# Questions and answers on a two-helix binder and its target's helical face

The target is a beta-lactamase-inhibitor-like PepSY-like domain-containing protein from Chitinophagaceae, and the sequence may be one domain of it: MKKLLIATGITVVVLTGCVYSQQSAHALATANVKSNANATSEAAVRSLKSKSDYLNDINVRAMRDFVGRYGDAENVKWHNTNSSFIAVFFRDSVQHRVVYTSRGDLNFIMKYYEEKRMARNIRAQVKSTYYDYKIYVIQEIEMPDRPAVYIIHLQGEKDWKKVRVCQGEMDVLEEFKKG

The starting binder is a 73-residue minibinder: ESIEEYFERKMDELEEEFEELRSAFNELLDRVIASGEYPPEDIAILNELFDEVEEVLEEMVNLEAEEILESQQ

Where does the binder sit? It lays two helices against a mostly helical face of the target, running from S41 through L48, L55 and V60 to G68, with I58, G71 and D72 in loops. Binder helix 1 brings F18, F25 and L29, among others; helix 2 brings F50, L57, M60 and E64. Much of the contact is greasy, but the target's R64 adds a positive charge, paired at the start with the binder's E15 and E64. No binding has been measured here: structures and effects alike are computed.

## The middle of the site: target L55 to M63

The parent's F50, on helix 2, packs on target K51, Y54 and L55, while D51 and E58 have no steady contact. How would you classify the effect of F50Y, D51P and E58D together on interface affinity: enhancing, neutral or detrimental?

Detrimental, by prediction, so the parent stays. The model settles on no reliable pose for this mutant, so its new contacts can't be read. One plausible factor is D51P, since proline fits poorly inside a helix, but the three mutations are not separated.

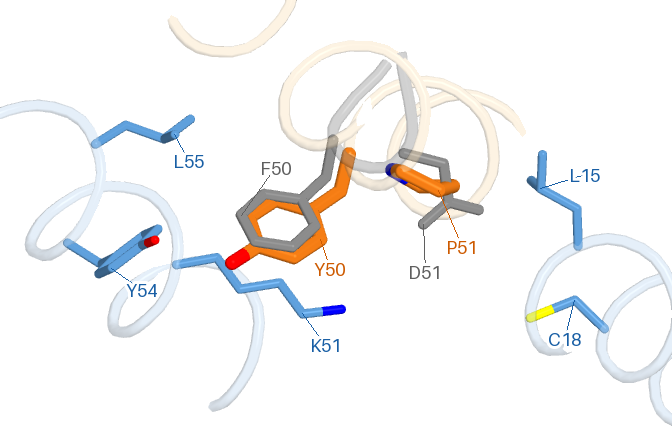
Close-up of F50Y and D51P laid onto the earlier design's pose, near target K51, Y54 and L55, with the old side chains gray, the new ones orange and the target's residues blue. These views use one predicted model apiece and draw its polar contacts as dashes; the description keeps to bonds found in a majority of the models.

On helix 1, the parent's F25 packs on target L48, K51, S52 and L55, and E19 only grazes V60. F50 is as before. Should E19F, F25L and F50M go into the next round?

No; together they are predicted to undermine binding, and the parent is kept. Again the modelled pose is too uncertain to show what replaces the old contacts. Two aromatic rings are lost at once, which may cost packing surface around target L55, though E19F could also contribute.

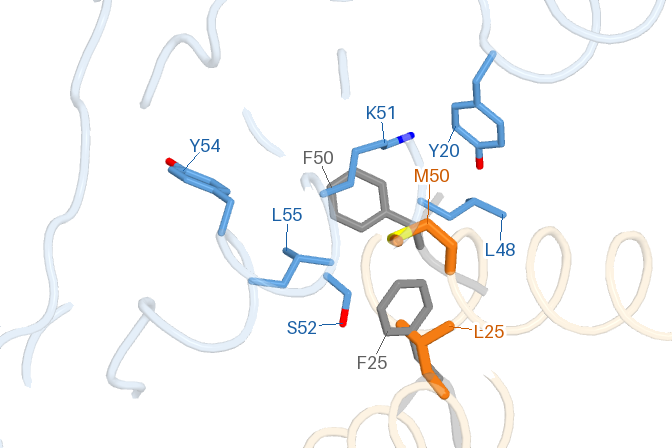
Close-up of F25L and F50M, near target L48, K51, S52, Y54 and L55.

F18, on helix 1, packs on target I58 and V60. Does F18->Q, made alone, compromise binding relative to the parent?

Yes, and by a large margin in the prediction; F18 remains. No dependable pose emerges for Q18. Because this is a single mutation, the loss belongs to it: glutamine is polar and has no ring, probably a poor trade beside two hydrophobic residues.

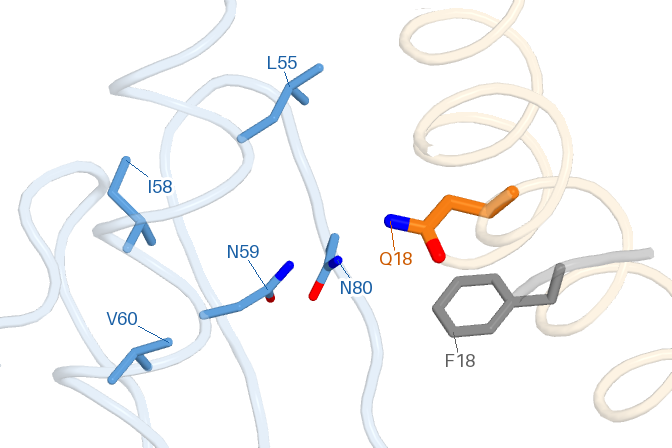
Close-up of F18Q, near target L55, I58 and V60.

The parent's M60, on helix 2, packs on target V60 and M63; V32 and E55 have no steady contact. What is the effect of V32L, E55Q and M60R on binding?

Negative, and strongly so as predicted. The parent is unchanged, and the mutant's contacts can't be trusted. M60R is the likeliest culprit, since it puts a positive charge where methionine met greasy side chains, but the group doesn't prove it.

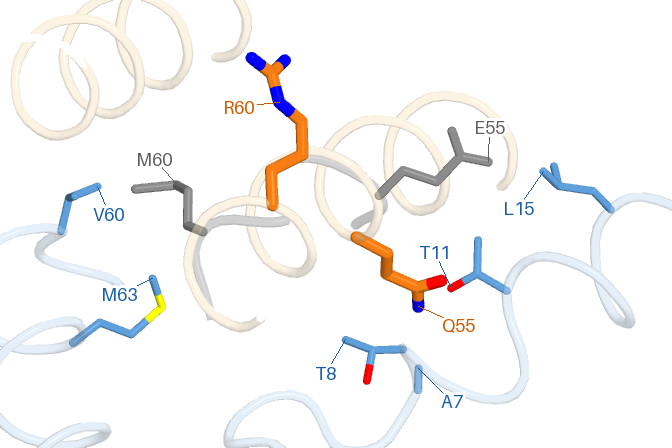
Close-up of E55Q and M60R laid onto the earlier design's pose, near target L15, V60 and M63.

## Target M63, R64 and V67

Two acids in the parent, E15 and E64, form salt bridges with target R64; E15 also packs on V60 and E64 on V67. F18 packs on I58 and V60, and L29 on L48. Does the mutant with E15Q, F18R, L29V and E64M gain or lose affinity?

It is predicted to lose affinity, so none of the four is carried forward. The model gives no firm pose. Both acids facing target R64 are gone, which may explain part of the drop, but F18R and L29V changed too.

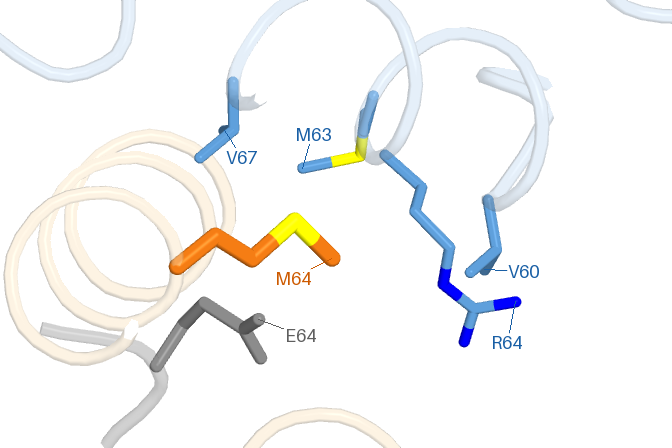
Close-up of E64M, near target V60, M63, R64 and V67.

L57, on helix 2, packs on target M63 in the parent. How should L57->Y, on its own, be classified: enhancing, neutral or detrimental?

Enhancing, by prediction, and this mutant becomes the parent. Y57 now packs on target I58 as well as M63. Nearby, the binder's V61 picks up M63 and its E67 forms a salt bridge with target R64. The larger aromatic side chain probably covers more of this greasy patch.

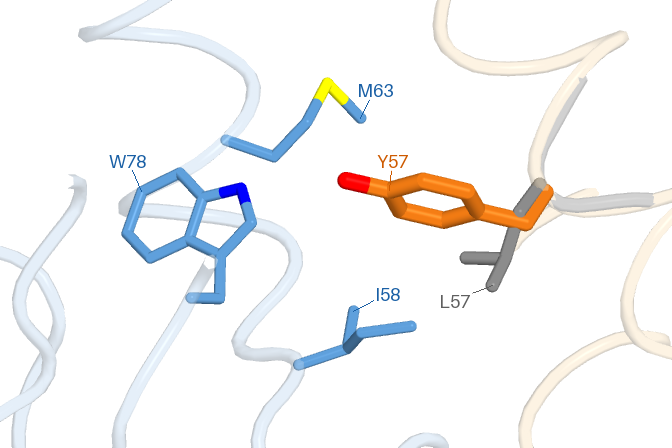
Close-up of L57Y, with the old binder laid onto the new pose, near target I58 and M63.

In this parent, Y57 packs on target I58 and M63, V53 on L55 and L29 on L48, while E64 packs on R64 and V67 and holds its salt bridge with R64. Should L29Q, V53I, Y57F and E64K be adopted?

No; the set is predicted to undermine binding badly, and the parent stands. The interface can't be modelled with confidence. E64K would place a positive charge near the target's own positive R64, a likely source of repulsion, though its share of the loss is unknown.

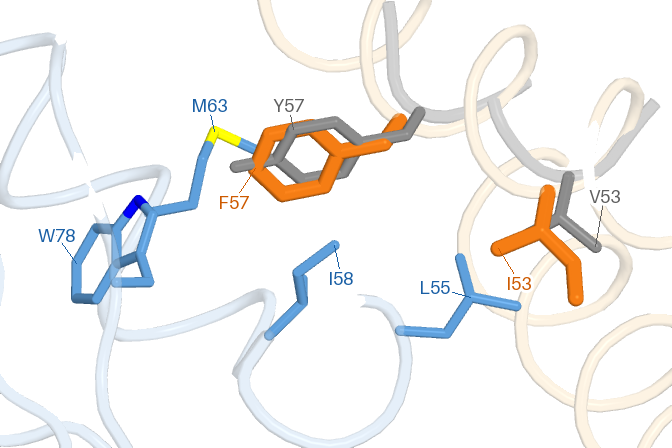
Close-up of Y57F and V53I laid onto the earlier design's pose, near target L55, I58 and M63.

E64 packs on target R64 and V67 and forms a salt bridge with R64. Does E64->M, now made alone, compromise binding relative to the parent?

Yes, the prediction is worse, and E64 is retained. M64 packs on target M63 and V67 in a shifted pose. The binder's D12 gains a salt bridge with R64, but E67 loses its own and V61 lets go of M63. Swapping a charge for a greasy side chain beside R64 seems not to pay here.

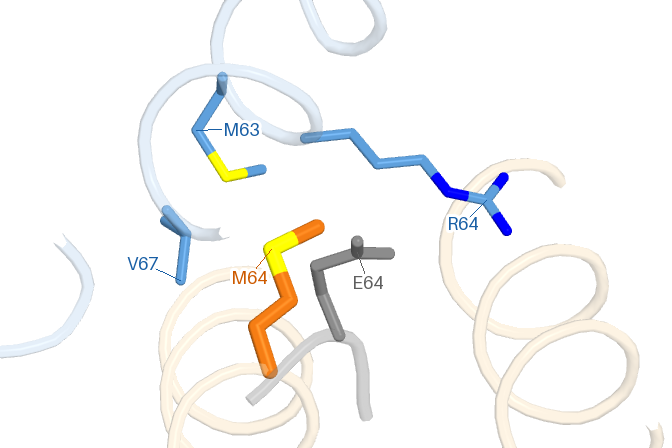
Close-up of E64M, near target M63, R64 and V67.

The parent's E15 packs on target V60, N26 hydrogen-bonds to S52 and N56, L46 packs on L48, and E64 keeps its place at R64 and V67. What do E15F, N26D, L46I and E64D do to binding?

Harm, and a large amount of it, in the prediction. The parent carries on, and no replacement contacts can be read with confidence. Aspartate keeps the charge of E64 but is shorter, so it may reach R64 less well; the other three mutations could matter as much.

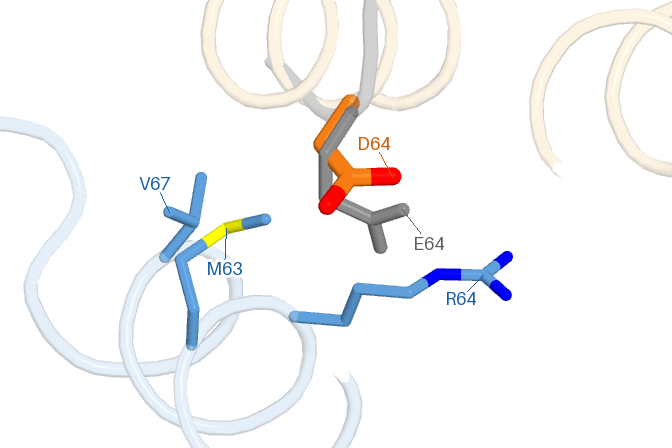
Close-up of E64D laid onto the earlier design's pose, near target M63, R64 and V67.

## Both ends of the site: target L48 and G68

At one end, the parent's F25 packs on target L48, K51, S52 and L55, and N47 hydrogen-bonds to K51. At the other, I68 packs on V67 and G68. N62 has no steady contact. Does the mutant with F25Y, N47E, N62A and I68W gain or lose affinity?

It gains affinity, by prediction, and becomes the parent. Y25 keeps L48, S52 and L55 and adds a hydrogen bond to the backbone of L48. W68 packs on G68, G71 and D72. E47 merely grazes L48, A62 stays out of contact, L29 adds K49, and E67 loses its salt bridge with R64 as the pose shifts. The added hydroxyl and the larger tryptophan may both help, but nothing here separates them.

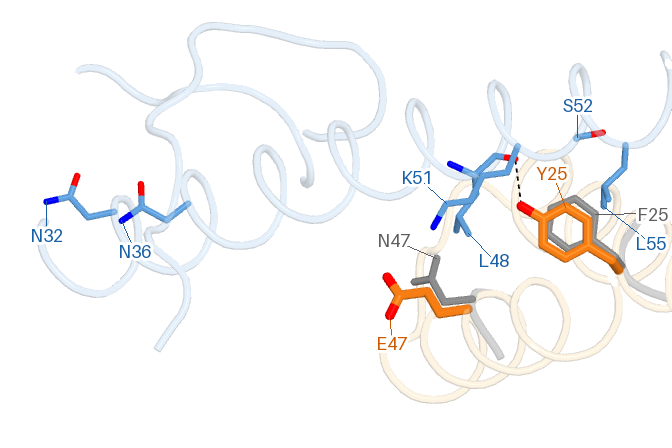
Close-up of F25Y and N47E, near target L48, K51, S52 and L55.

L29 now packs on target L48 and K49, M60 on V60, and E64 on R64 and V67 with its salt bridge to R64. Would you classify L29V, M60K and E64D as enhancing, neutral or detrimental?

Detrimental, and heavily so in the prediction; the parent is untouched. No trustworthy pose results. M60K sets a charge against hydrophobic V60, a plausible cost, but the group leaves the blame shared.

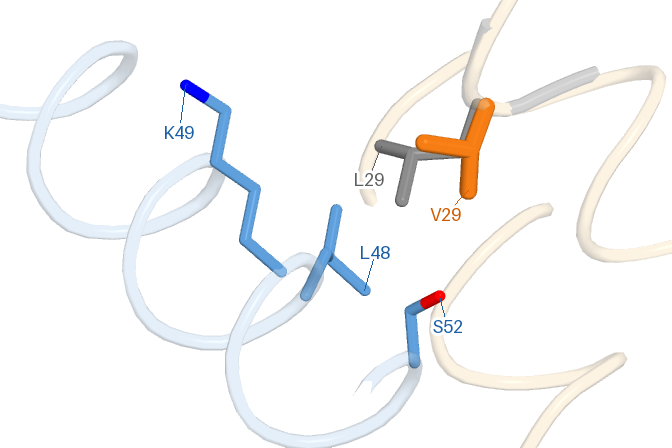
Close-up of L29V laid onto the earlier design's pose, near target L48, K49 and S52.

N26 hydrogen-bonds to target S52 and N56, E54 lightly touches Y54, and V61 packs on M63. Should N26K, E54L and V61L go forward?

No; binding is predicted to fall far, and the parent remains. L54 does pack on target Y54, L61 keeps M63, and M60 reaches M63 too. K26, however, has no steady contact, so both hydrogen bonds are gone. That loss may outweigh the extra greasy contact.

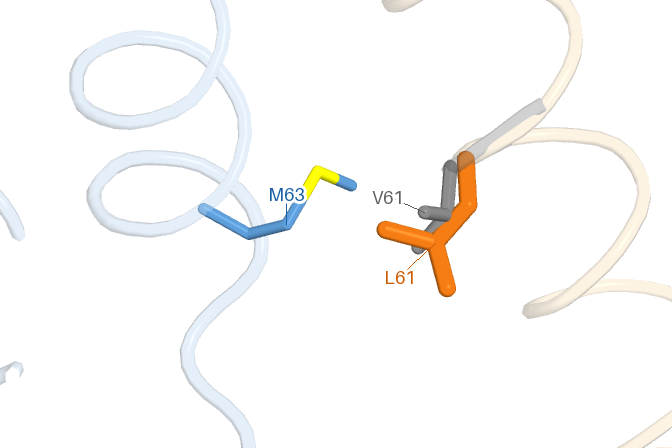
Close-up of V61L, with the old binder laid onto the new pose, near target M63.

## Along the site: target I58 to G71

Y57 packs on target I58 and M63. Does Y57->H, a single mutation, compromise binding relative to the parent?

Yes, severely as predicted, so Y57 stays. The pose shifts, and H57 holds I58 but not M63. Histidine's ring is smaller and more polar than tyrosine's, which may suit this greasy patch less well.

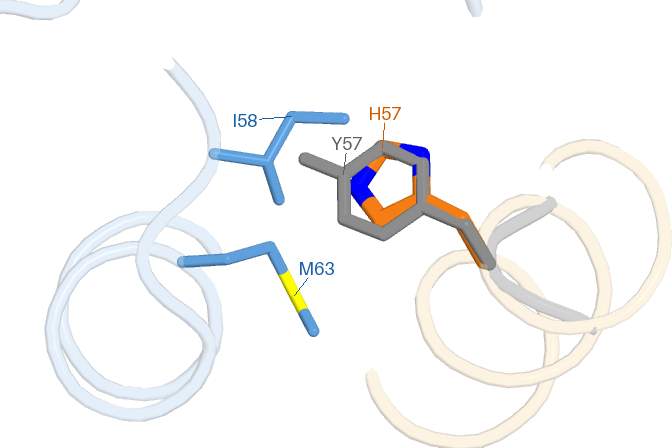
Close-up of Y57H, with the old binder laid onto the new pose, near target I58 and M63.

E15 packs on target V60, F18 on I58 and V60, and E58 has no steady contact. What is the effect of E15D, F18L and E58K?

Negative, with a large predicted drop, and the parent is kept. None of the three new residues holds a steady contact, and Y25 and I43 both come away from L48. Leucine is smaller than phenylalanine and has no ring, which may leave I58 and V60 poorly covered, though E15D could add to the damage.

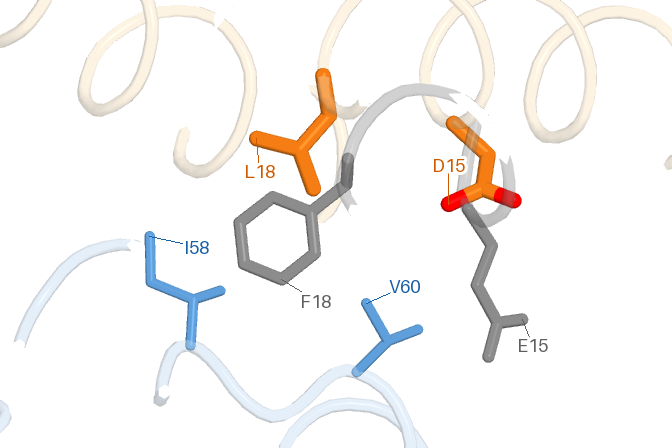
Close-up of F18L and E15D, near target I58 and V60.

E54 brushes target Y54, V61 packs on M63, and E64 packs on R64 and V67 with a salt bridge to R64. Does the mutant with E54A, V61I and E64L gain or lose affinity?

It loses a great deal, by prediction, and nothing is carried over. L64 packs on M63, R64 and V67, but I61 hardly meets M63 and A54 meets nothing steadily. The missing salt bridge is a likely cost, though not an isolated one.

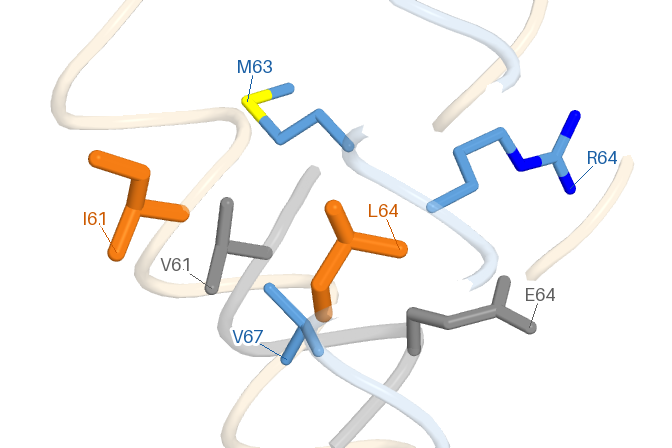
Close-up of E64L and V61I, near target M63, R64 and V67.

With Y25 and W68 now in the parent, E64 still packs on R64 and V67 and pairs with R64. How does E64->M alone classify here: enhancing, neutral or detrimental?

Detrimental, according to the prediction, and E64 survives again. M64 packs on target M63, R64 and V67, E67 regains a salt bridge with R64, and W68 adds V67. Against that, Y57 and V61 both lose M63. Losing E64's own charge pairing may matter, but the contacts don't clearly settle it.

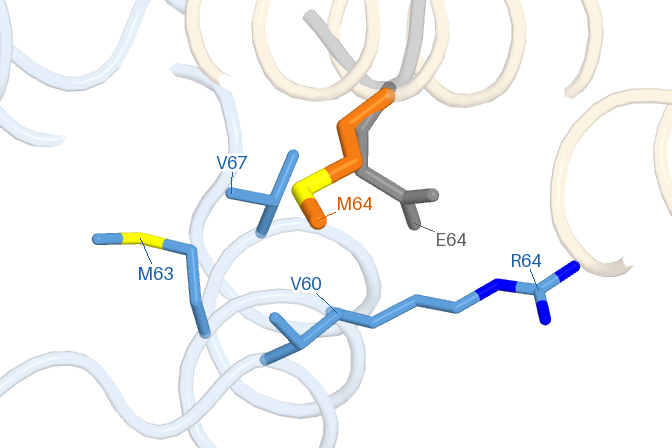
Close-up of E64M, with the old binder laid onto the new pose, near target V60, M63, R64 and V67.

E8 forms a salt bridge with target R64, M11 packs on R64, E19 grazes V60, and M60 packs on V60. Should E8D, M11K, E19I and M60A be adopted?

Optional; predicted binding is about the same, and the parent is left as it was. D8 and I19 have no steady contact, K11 packs on R64 despite their like charges, and A60 just grazes M63. E64 gains M63 and W68 gains V67, which may offset the losses.

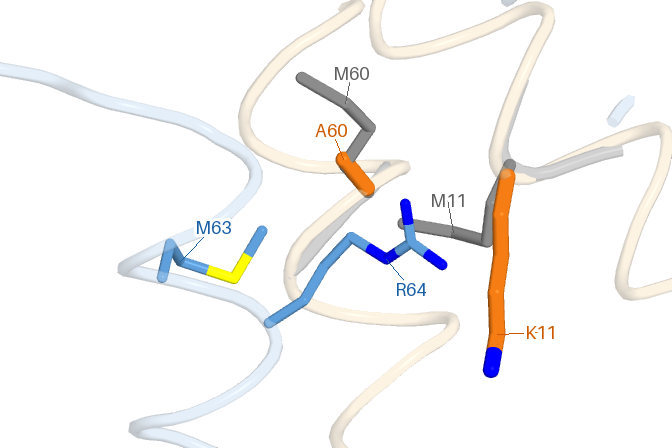
Close-up of M11K and M60A, with the old binder laid onto the new pose, near target M63 and R64.

E64 holds its usual place at R64 and V67, A65 lightly touches V67 and G71, and S71 has no steady contact. Do E64M, A65Y and S71R together compromise binding relative to the parent?

No, the prediction is an improvement, and this mutant becomes the parent. M64 packs on M63, R64 and V67, while Y65 packs on V67 and G71. E67 forms a salt bridge with R64, W68 adds V67, and Y57 loses M63. R71 touches nothing steadily. Since E64M alone is predicted to hurt, its companions seem to matter; the larger, aromatic Y65 is a plausible contributor, but neither companion is tested alone.

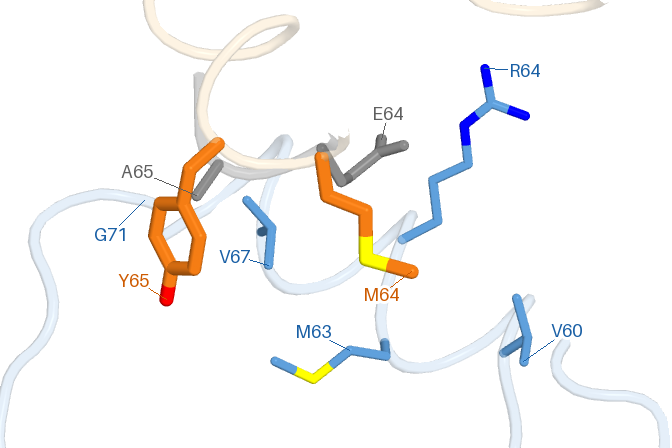
Close-up of E64M and A65Y, with the old binder laid onto the new pose, near target M63, R64, V67 and G71.

Which design is the overall best? It is this last parent, carrying F25Y, N47E, L57Y, N62A, E64M, A65Y, I68W and S71R, and it is predicted to be far better than the start: ESIEEYFERKMDELEEEFEELRSAYNELLDRVIASGEYPPEDIAILEELFDEVEEVYEEMVALMYEEWLERQQ

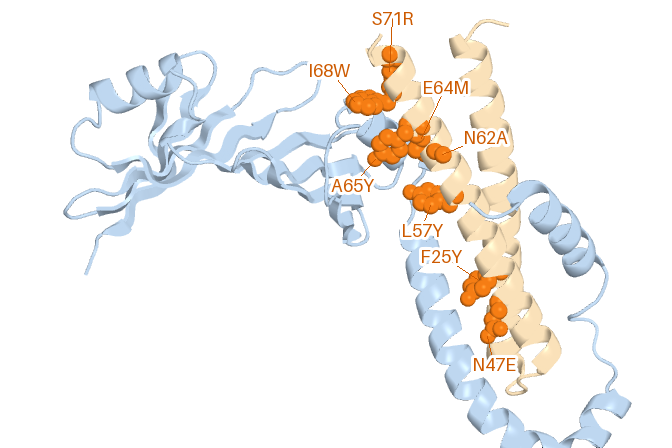
The whole final complex, with the target pale blue, the binder pale orange and the side chains that differ from the start as orange spheres.

## What this target wants from a binder

Which positions carry the interface? The predictions favor aromatic side chains at binder 18 and 57. F18->Q and Y57->H each fail alone, and L57->Y helps alone. Position 25 also appears to suit an aromatic residue, with tyrosine part of a successful group, and F50 is best left in place, since both groups that change it do worse.

What belongs between them? Keep L29 near target L48 and N26 near S52 and N56; every group that alters them loses, though none isolates them. At position 60, avoid positive charge: groups with arginine or lysine do far worse, while one with alanine holds level.

How should target R64 be met? Acids suit it, and the final design uses E8 and E67. Position 64 depends on its surroundings: methionine alone is predicted to hurt twice, yet it belongs to the best group alongside A65Y and S71R. Groups with lysine, aspartate or leucine there all do far worse.

What about the far end? Large aromatics at 65 and 68 are favored near V67, G68 and G71, though both arrived in groups, so their separate value remains open.